# Reading a basic target surface with an antibody Fv

The target was a ParE-like toxin domain-containing protein from bacteria, and the binder was an antibody Fv with a heavy chain (HC) and a light chain (LC). The site posed a chemical problem: it was crowded with arginines and lysines, broken by a small patch of histidine, proline and leucine. A binder had to answer the positive charge and still find something to pack against.

Every pose and every verdict below is a structure prediction's opinion of the interface, not a bench measurement.

Residues marked HC or LC belong to the binder; all others are the target's. Numbering runs sequentially along each chain.

Target: MICGQAGVAIYKASHTFWACYRKLPRNIQQLADKKFELLKQNPRHPSLRLKKTGSHWAARINRDYRALAIEDGDMLIWVWIGKHDEYTRRLG

Starting Fv: VH: EVQLVESGGGLVQPGGSLRLSCAASGFTLDDVEMHWVRQAPGKGLEWVASIDTENGDTSYADSVKGRFTISADTSKNTAYLQMNSLRAEDTAVYYCAREDDDPDSPDTMMAYWGQGTLVTVSS VL: DIQMTQSPSSLSASVGDRVTITCRASQSISNYLAWYQQKPGKAPKLLIYSASTLQSGVPSRFSGSRSGTDFTLTISSLQPEDFATYYCQQINSYLRTFGQGTKVEIK

Backbone model:
């Protein structure tokens, strides 16, 4: 469950997420950092486009990049970040 | 070149219905946020609705919730605004706009606008 | 909802004048604010986003700034093509609220 008004969203990132993150261009890493800071402060900010889809939660980094998380209790565990083409295949 | 062309405006009676179209060219309407913004004669801009064309999420201003429906048809590269139960206060020029991402921050902006289509709701 | 209070509602100015328009948010919106210019019978045109970043192709005489919840659009030396109505818009929430507009008229 993503906590809104009563508290900040609780999340962490898996080893697999960080492996994907390290492959990103530096400007995308920096944008992702800013997006995850925004997620902590305002998970309903429209630029995040945070949405549950099937067994995952998805967030938008920009037009070309997405991130995926899974629920673990009240926490999101971010498990992947990468290009939109791979995101589409992982959901399909 | 990115272009947005609205159509479907006209004169309609209170309680009536009208569907507006926003035809897009110069880009594919498959992974963008599209908006409708209206402007009553002599008045300011009022945001009306948005759709995320990738996942289908929609949002509406309180003044139109339950009466208006935003949608998109990627095969026709067109966004729509279905307006039901129209009221006199819905009289306005209706613009569609495409939201862009800032490449360097979480910010977004309505960078591209159509020229608008007039809806007049009158007895 | 986030309310955007824009002032003044109108102003008269001469070519060459420095013009300042303000917009106040009812709560913090960080720097998620855009400025638009609209001429009669035309669609709005984006001028500034992120409170202070100029959109490509916008003349450098336009600038934006933020102090807390107060935002300012400045035209350093007004040109004939700048007579228009200006709107701020917050994008910190899904209700992308506009200010009421400021009409800049020739004196």
């Amino acid at each position: 469950m993503i906590c809104g008004q009563a508290g900040v969203a609780i999340y962490k990132a898996s080893h697999t997420f960080w492996a994907c993150y390290r492959k990103l261009p530096r400007n995308i890493q920096q944008l992702a950092d800013k997006k995850f800071e925004l997620l902590k402060q305002n998970p309903r900010h429209p630029s995040l486009r945070l949405k549950k889809t099937g067994s995952h939660w998805a967030a938008r980094i920009n037009r070309d990049y997405r991130a995926l998380a899974i629920e673990d209790g009240d926490m999101l565990i971010w498990v992947w970040i990468g290009k939109h083409d791979e995101y589409t295949r992982r959901l399909g | 070149e990115v272009q947005l062309v609205e159509s479907g405006g006209g004169l309609v009676q209170p309680g009536g219905s009208l569907r507006l179209s926003c035809a897009a060219s110069g880009f594919t309407l498959d992974d963008v946020e599209m908006h409708w913004v209206r402007q009553a004669p002599g008045k300011g801009l009022e945001w009306v609705a948005s759709i995320d064309t990738e996942n289908g999420d929609t949002s509406y201003a309180d003044s139109v919730k339950g009466r208006f429906t935003i949608s998109a048809d990627t095969s026709k590269n067109t966004a729509y605004l279905q307006m039901n139960s129209l009221r006199a206060e819905d009289t306005a020029v209706y613009y569609c706009a495409r939201e862009d991402d800032d490449p360097d921050s979480p910010d977004t902006m309505m960078a591209y606008w159509g020229q608008g289509t007039l809806v007049t709701v009158s007895s | 909802d986030i309310q955007m209070t824009q002032s003044p509602s109108s102003l008269s100015a001469s070519v060459g004048d420095r013009v300042t328009i303000t917009c106040r948010a009812s709560q913090s919106i960080s720097n998620y604010l855009a400025w638009y210019q609209q001429k009669p019978g035309k669609a709005p045109k984006l001028l500034i986003y992120s409170a202070s970043t100029l959109q490509s192709g916008v003349p450098s005489r336009f600038s934006g700034s933020r102090s807390g919840t107060d935002f300012t659009l400045t035209i350093s030396s007004l040109q004939p093509e700048d007579f228009a109505t200006y709107y701020c818009q917050q994008i910190n929430s899904y209700l992308r609220t506009f200010g009421q507009g400021t009409k800049v008229e020739i004196k």

The starting HC was modelled as strongly acidic at the interface. Asp31 and Glu33 in its first loop, Asp52, Glu54 and Asp57 in its second, and Asp101 in its third all formed salt bridges with target arginines or lysines. HC Pro106 packed on the target's Lys34, Lys35 and Leu38, while LC Tyr32 and LC Arg96 packed on His45 and Pro46. This design was the first incumbent.

## Step 1: HC p.Pro106Met with HC p.Thr108Asp

Both mutations fell in the third HC loop. HC Pro106 packed on Lys34, Lys35 and Leu38 and made a backbone hydrogen bond to Ser47; HC Thr108 only grazed Ser47. The double variant's affinity was estimated to be far lower than the incumbent's, which stayed in place. The prediction settled on no reliable pose, so the contacts could not divide the blame between the flexible methionine and the new acid.

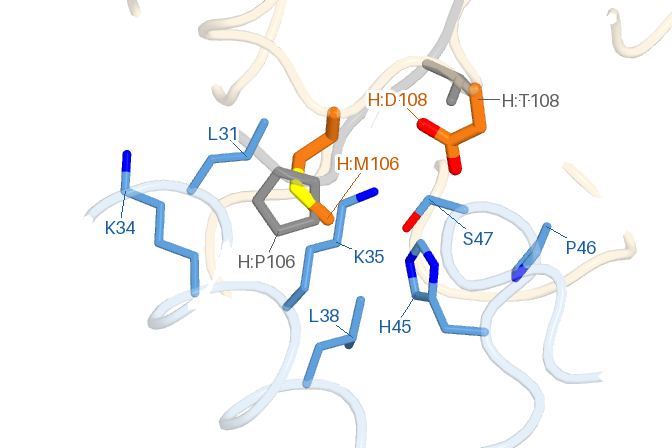
Close-up of HC p.Pro106Met and HC p.Thr108Asp near the target's Lys34, Lys35 and Ser47, with the old side chains gray, the new ones orange and the target's residues blue. Each close-up shows one of several predicted models, with close polar atoms joined by dashes; a bond that most other predictions lack is treated as absent in the text.

## Step 2: HC p.Asp101His with LC p.Ser93Tyr

HC Asp101, in the third HC loop, held a salt bridge with Arg60, and its side chain hydrogen-bonded to the backbone of Arg63. LC Ser93, in the third LC loop, lightly touched Pro46. Predicted affinity: a steep decline from the incumbent, which was kept. No dependable pose emerged. Losing a full negative charge beside arginine may have contributed, though the LC mutation was not tested separately.

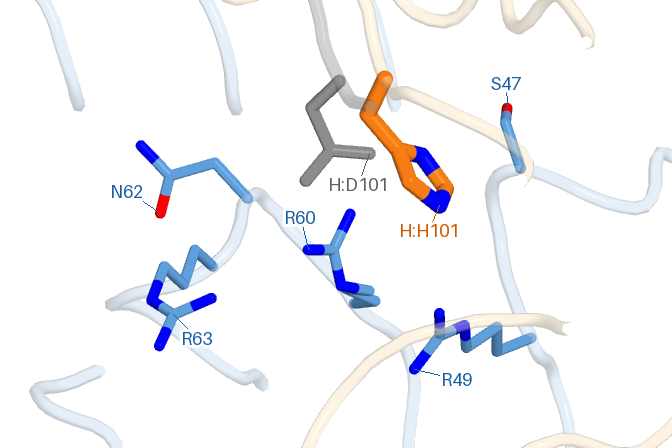
Close-up of HC p.Asp101His with the target's Arg60 and Arg63.

## Step 3: HC p.Met34Tyr

HC Met34 sat in the first HC loop without a steady target contact. The mutation is worth a look because it was predicted to impair binding severely; the incumbent stood. The variant's placement was unreliable, and no contact explained the result. One possibility is that the larger, more polar side chain disturbed the antibody itself.

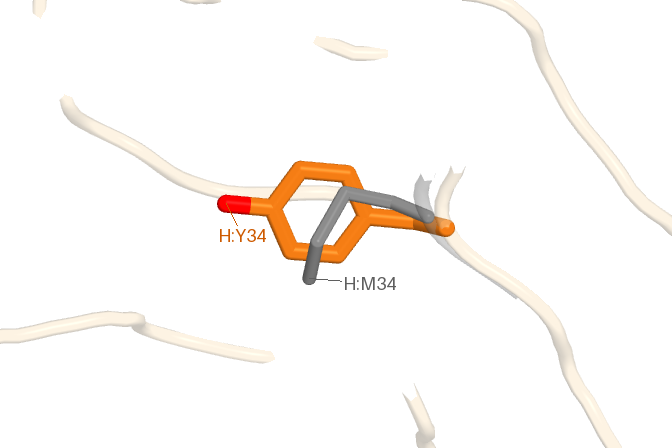
Close-up of HC p.Met34Tyr, with no target residue near enough to be drawn.

## Step 4: HC p.Glu54Asn

HC Glu54, in the second HC loop, formed a salt bridge with Arg66 and both hydrogen-bonded to and packed on His84. In simulations of the complex, the variant was predicted to bind far less favorably than the incumbent, which was retained. Its pose was not trustworthy. Asparagine is polar but uncharged, so the loss of the pairing with Arg66 is a likely cause.

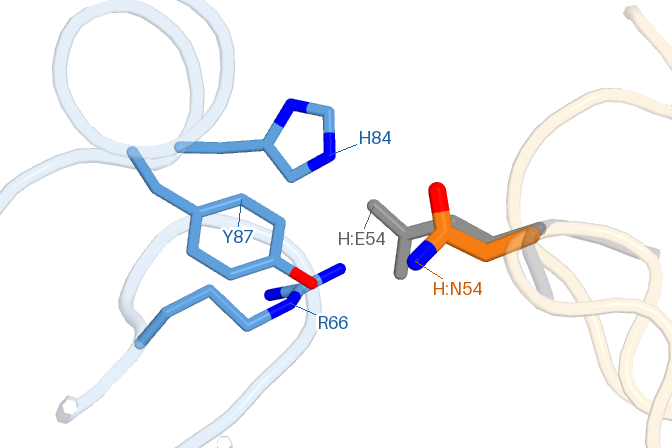
Close-up of HC p.Glu54Asn with the target's Arg66, His84 and Tyr87.

## Step 5: HC p.Glu33Met with LC p.Ile91Leu

HC Glu33, in the first HC loop, made a salt bridge with Arg49. LC Ile91, in the third LC loop, brushed His45 and Pro46. The double variant's affinity was estimated to be higher than the incumbent's, and it became the new incumbent. HC Met33 now packed on Arg49, LC Leu91 touched the same residues as before, and LC Asn92 gained a hydrogen bond to His45. Methionine may have suited the nonpolar part of the arginine side chain, but the two mutations were not separated.

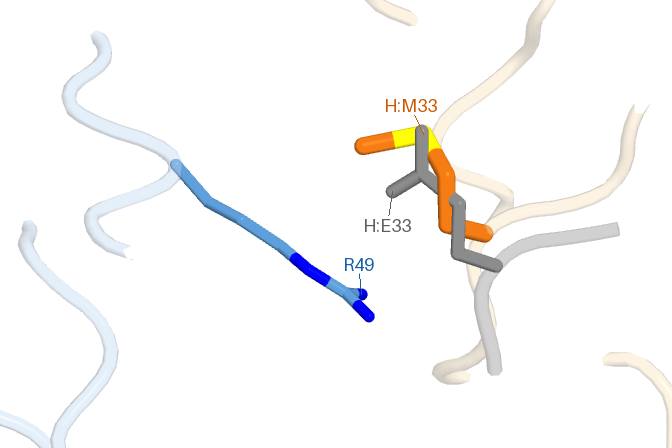
Close-up of HC p.Glu33Met with the target's Arg49.

## Step 6: HC p.Asp31Gln with LC p.Leu91Gly

In the new incumbent, HC Asp31 made a salt bridge with Arg63 and a backbone hydrogen bond to Arg60. LC Leu91 still only brushed His45 and Pro46. Predicted affinity: a decline from the incumbent, which remained. HC Gln31 packed on His84 and made a backbone hydrogen bond to Arg49, while HC Pro106 lost its packing on both lysines and its bond to Ser47. The missing charge at position 31 may have mattered, but the glycine changed alongside it.

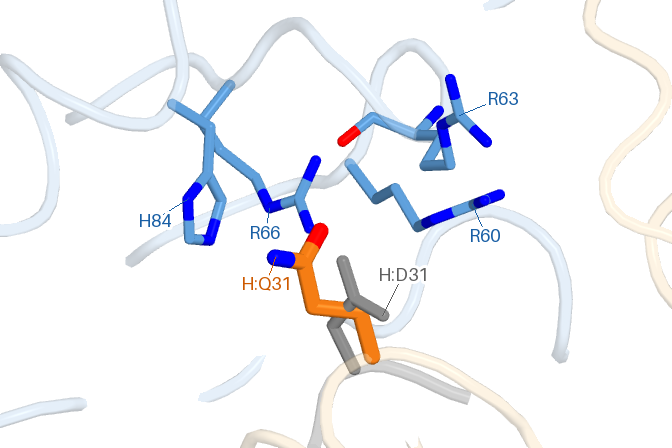
Close-up of HC p.Asp31Gln with the target's Arg60, Arg63, Arg66 and His84.

## Step 7: HC p.Asn55Gln with HC p.Pro106Tyr

HC Asn55, in the second HC loop, packed on Lys51 and made a backbone hydrogen bond to it. HC Pro106 again packed on Lys34, Lys35 and Leu38 and bonded to Ser47. The pair is worth a look because it was predicted to impair binding severely, leaving the incumbent unchanged. With no firm pose, the cause stayed open; either larger side chain could have upset a close fit.

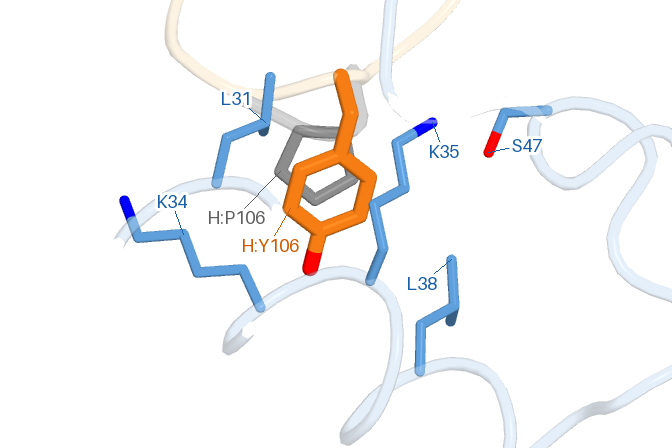
Close-up of HC p.Pro106Tyr with the target's Lys34, Lys35, Leu38 and Ser47.

## Step 8: HC p.Gly56Asp with HC p.Asp101Gly

HC Gly56, in the second HC loop, just reached Lys51, and HC Asp101 held its salt bridge with Arg60. The exchange added an acid in one loop and removed one in another. In simulations of the complex, this variant was expected to bind far less favorably than the incumbent, which was kept. The pose was unreliable. Glycine cannot pair with Arg60, which may be part of the loss, but the new acid near Lys51 was not tested apart from it.

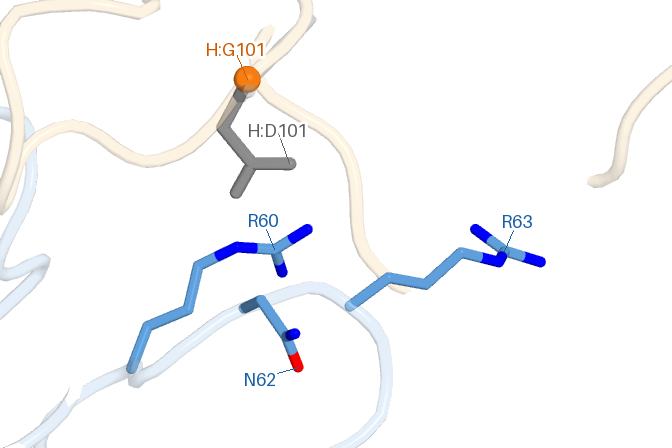
Close-up of HC p.Asp101Gly, laid onto the earlier design's pose, with the target's Arg60, Asn62 and Arg63.

## Step 9: HC p.Pro106Asp

This step changed HC Pro106 alone, with its packing on Lys34, Lys35 and Leu38 and its backbone bond to Ser47. The variant's affinity was estimated to be lower than the incumbent's, which stood. HC Asp106 packed only on Lys35, and LC Tyr94 lost its packing on Pro46. Negative charge near two lysines looks attractive on paper, but it apparently did not repay the lost packing.

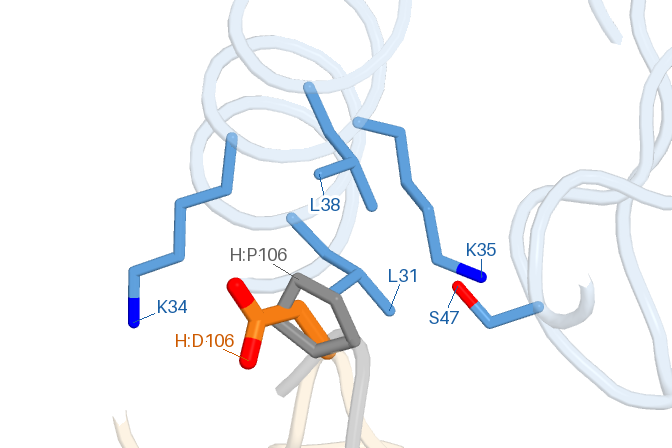
Close-up of HC p.Pro106Asp with the target's Lys34, Lys35, Leu38 and Ser47.

## Step 10: HC p.Thr108Tyr

HC Thr108, late in the third HC loop, did little more than graze Ser47. Predicted affinity: no real departure from the incumbent, which was kept. HC Tyr108 packed on His45, Pro46 and Ser47. HC Glu99 gained a salt bridge with Arg49 as HC Asp52 lost its own, so the new aromatic packing may have been offset elsewhere.

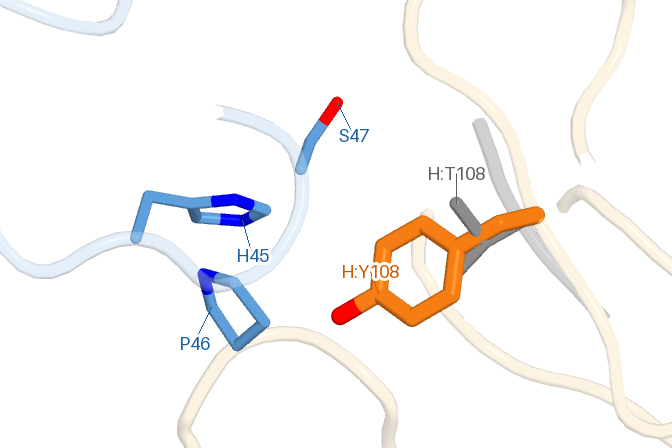
Close-up of HC p.Thr108Tyr with the target's His45, Pro46 and Ser47.

## Step 11: HC p.Thr108Phe

The same lightly used threonine was replaced by phenylalanine, an aromatic without tyrosine's hydroxyl. The mutation is worth a look because it was predicted to improve binding, and the variant became the incumbent. HC Phe108 packed on the same three residues as tyrosine had. HC Glu99 again took over the salt bridge with Arg49, and HC Pro103 and HC Asp104 gained hydrogen bonds to Asn62 and Asn27. A less polar ring may suit this patch better, though those added bonds could also account for the difference.

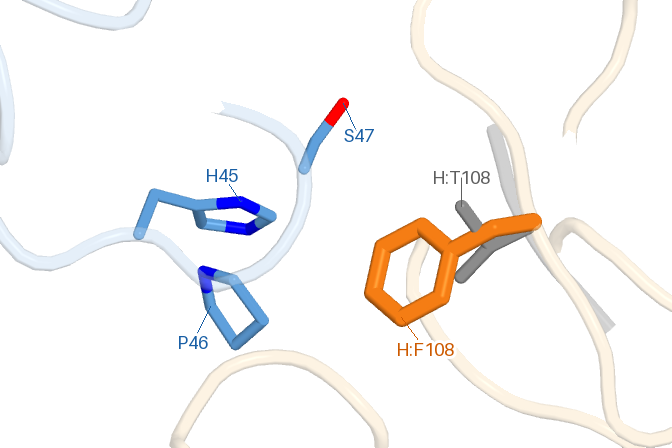
Close-up of HC p.Thr108Phe with the target's His45, Pro46 and Ser47.

## Step 12: HC p.Asp101Lys with HC p.Pro106Met

HC Asp101 paired with Arg60, while HC Pro106 packed on Leu31, Lys34 and Lys35 and kept its backbone bond to Ser47. In simulations of the complex, the double variant was predicted to bind far less favorably than the incumbent, which stayed. No pose could be trusted. Lysine would set like charge against Arg60, a probable penalty, but the methionine's share was not isolated.

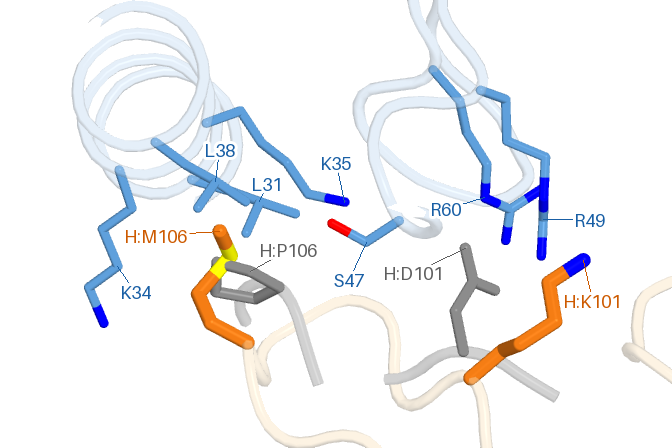
Close-up of HC p.Asp101Lys and HC p.Pro106Met with the target's Arg60, Lys34, Lys35 and Ser47.

## Step 13: HC p.Val32Tyr with HC p.Phe108Thr

HC Val32, in the first HC loop, slightly touched Arg49; HC Phe108 packed on His45, Pro46 and Ser47. The variant's affinity was estimated to be lower than the incumbent's, which was retained. HC Tyr32 packed on and hydrogen-bonded to Arg63, but HC Thr108 fell back to grazing Ser47, and the HC Glu99 salt bridge disappeared. The lost aromatic packing probably outweighed the tyrosine's new contacts.

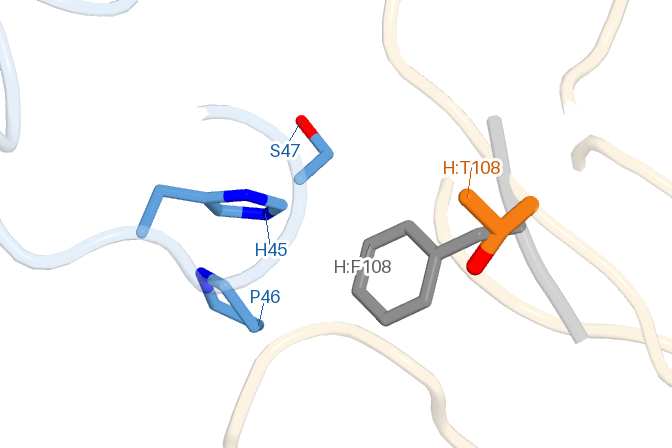
Close-up of HC p.Phe108Thr with the target's His45, Pro46 and Ser47.

## Step 14: HC p.Met109Trp

HC Met109, beside the phenylalanine in sequence, had no steady target contact. Predicted affinity: a steep decline from the incumbent, which remained. The pose was unreliable and the contacts gave no explanation, though tryptophan's bulk may have disturbed the loop.

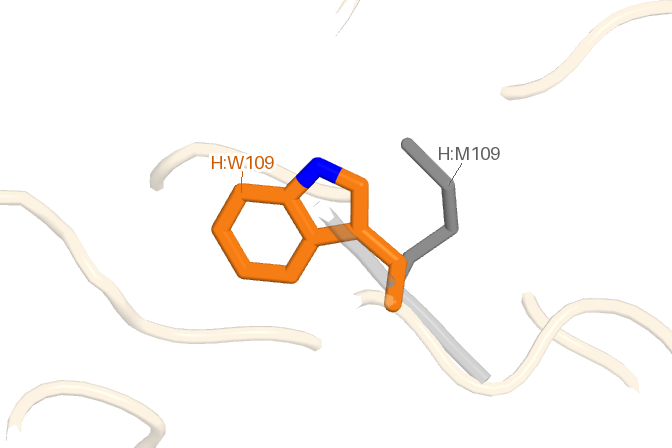
Close-up of HC p.Met109Trp, laid onto the earlier design's pose, with no target residue near enough to be drawn.

## Step 15: HC p.Met33Leu with LC p.Asn92Gly

HC Met33 packed on Arg49, and LC Asn92, in the third LC loop, hydrogen-bonded to His45. The pair is worth a look because it was predicted to impair binding severely; the incumbent stood. HC Leu33 still packed on Arg49, and HC Asp31 even gained salt bridges with Arg60 and Arg66. LC Gly92, however, has no side chain to replace the bond to His45, a plausible part of the loss.

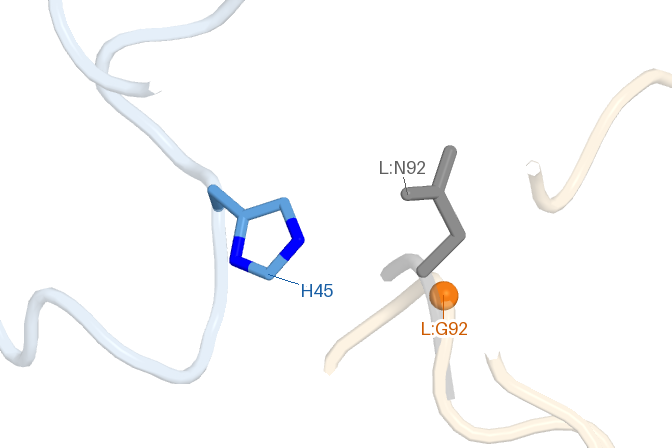
Close-up of LC p.Asn92Gly with the target's His45.

## Step 16: HC p.Glu54Asn, on the newer incumbent

This mutation was repeated in a changed background, where HC Glu54 still paired with Arg66 and hydrogen-bonded to His84. In simulations of the complex, the variant was expected to bind less favorably than the incumbent, which was kept. HC Asn54 made only slight contact with His84 and Tyr87. HC Asp31 picked up salt bridges with Arg60 and Arg66, yet these apparently did not make up for the lost glutamate.

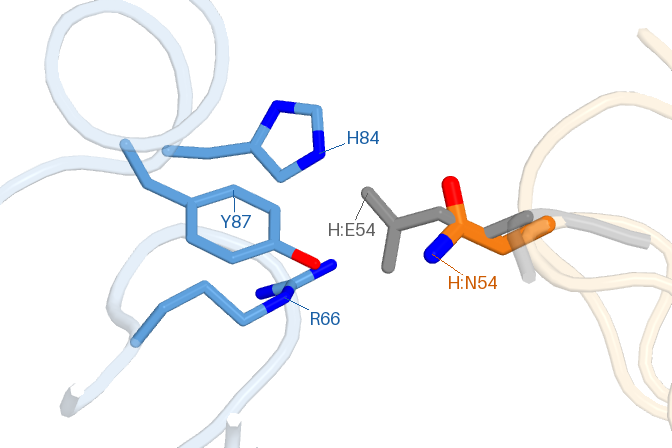
Close-up of HC p.Glu54Asn with the target's Arg66, His84 and Tyr87.

## Step 17: HC p.Asn55Gln with LC p.Ser93Gly

HC Asn55 packed on Lys51, and LC Ser93 lightly touched Pro46. The double variant's affinity was estimated to be far lower than the incumbent's, which stayed. No reliable pose was found. Glutamine keeps asparagine's polarity but is longer, so size may be the issue at position 55; the glycine remained a confounder.

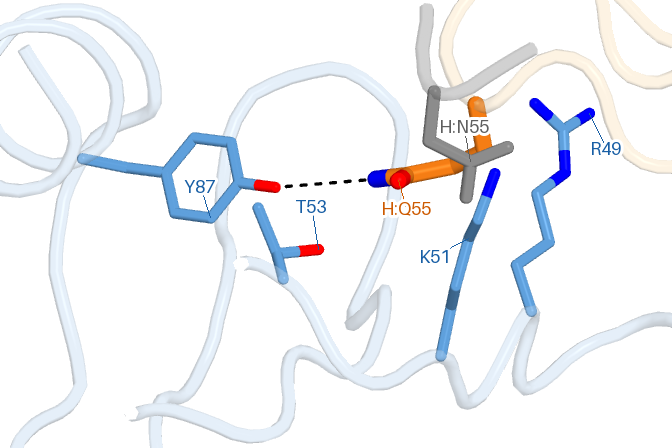
Close-up of HC p.Asn55Gln with the target's Arg49, Lys51 and Tyr87.

## Step 18: HC p.Met109Trp with LC p.Tyr94Arg

HC Met109 still lacked a steady target contact, and LC Tyr94, in the third LC loop, barely met Arg44 and Pro46. Predicted affinity: an improvement over the incumbent, so the pair was carried forward. HC Trp109 made no steady target contact either, and LC Arg94 lay near Arg44, a like charge that should not help by itself. The contacts did not explain the gain. Since the tryptophan alone had fared far worse, the arginine evidently mattered in its presence.

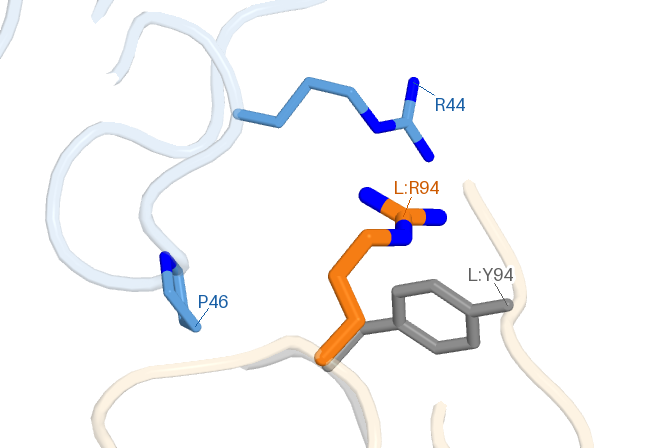
Close-up of LC p.Tyr94Arg with the target's Arg44 and Pro46.

## The final design

The last incumbent was the overall best, predicted to bind far better than the starting Fv. It carried HC p.Glu33Met, HC p.Thr108Phe, HC p.Met109Trp, LC p.Ile91Leu and LC p.Tyr94Arg.

Final Fv: VH: EVQLVESGGGLVQPGGSLRLSCAASGFTLDDVMMHWVRQAPGKGLEWVASIDTENGDTSYADSVKGRFTISADTSKNTAYLQMNSLRAEDTAVYYCAREDDDPDSPDFWMAYWGQGTLVTVSS VL: DIQMTQSPSSLSASVGDRVTITCRASQSISNYLAWYQQKPGKAPKLLIYSASTLQSGVPSRFSGSRSGTDFTLTISSLQPEDFATYYCQQLNSRLRTFGQGTKVEIK

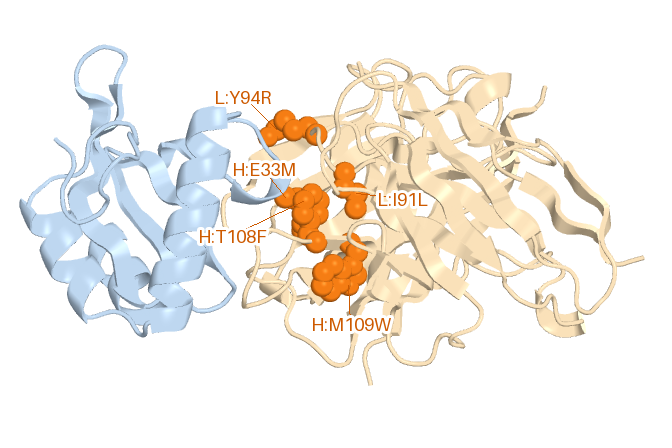
The whole final complex, with the target pale blue, the binder pale orange and the side chains that differ from the start shown as orange spheres.

## What this target wants from a binder

The predictions favored acids placed opposite particular arginines. HC Glu54, facing Arg66 and His84, was the clearest case: asparagine alone lost ground in two backgrounds. HC Asp101, facing Arg60, looked equally important, since histidine, glycine and lysine all fared far worse, though always beside another mutation. More acid was not automatically better, as HC Asp106 showed near the lysines.

They also favored nonpolar packing between the charges. At HC 108, phenylalanine improved on threonine and tyrosine merely matched it. HC Pro106 was best left alone: aspartate by itself was worse, and methionine and tyrosine failed in company. HC Met33 packed well on Arg49, but its own contribution was never isolated.

Asparagine appeared to suit HC 55, by Lys51, and LC 92, by His45, although both were tested only in pairs. Positions without target contact still deserved caution: tyrosine at HC 34 was strongly disfavored, and tryptophan at HC 109 was favored only together with LC Arg94, for reasons the contacts leave open.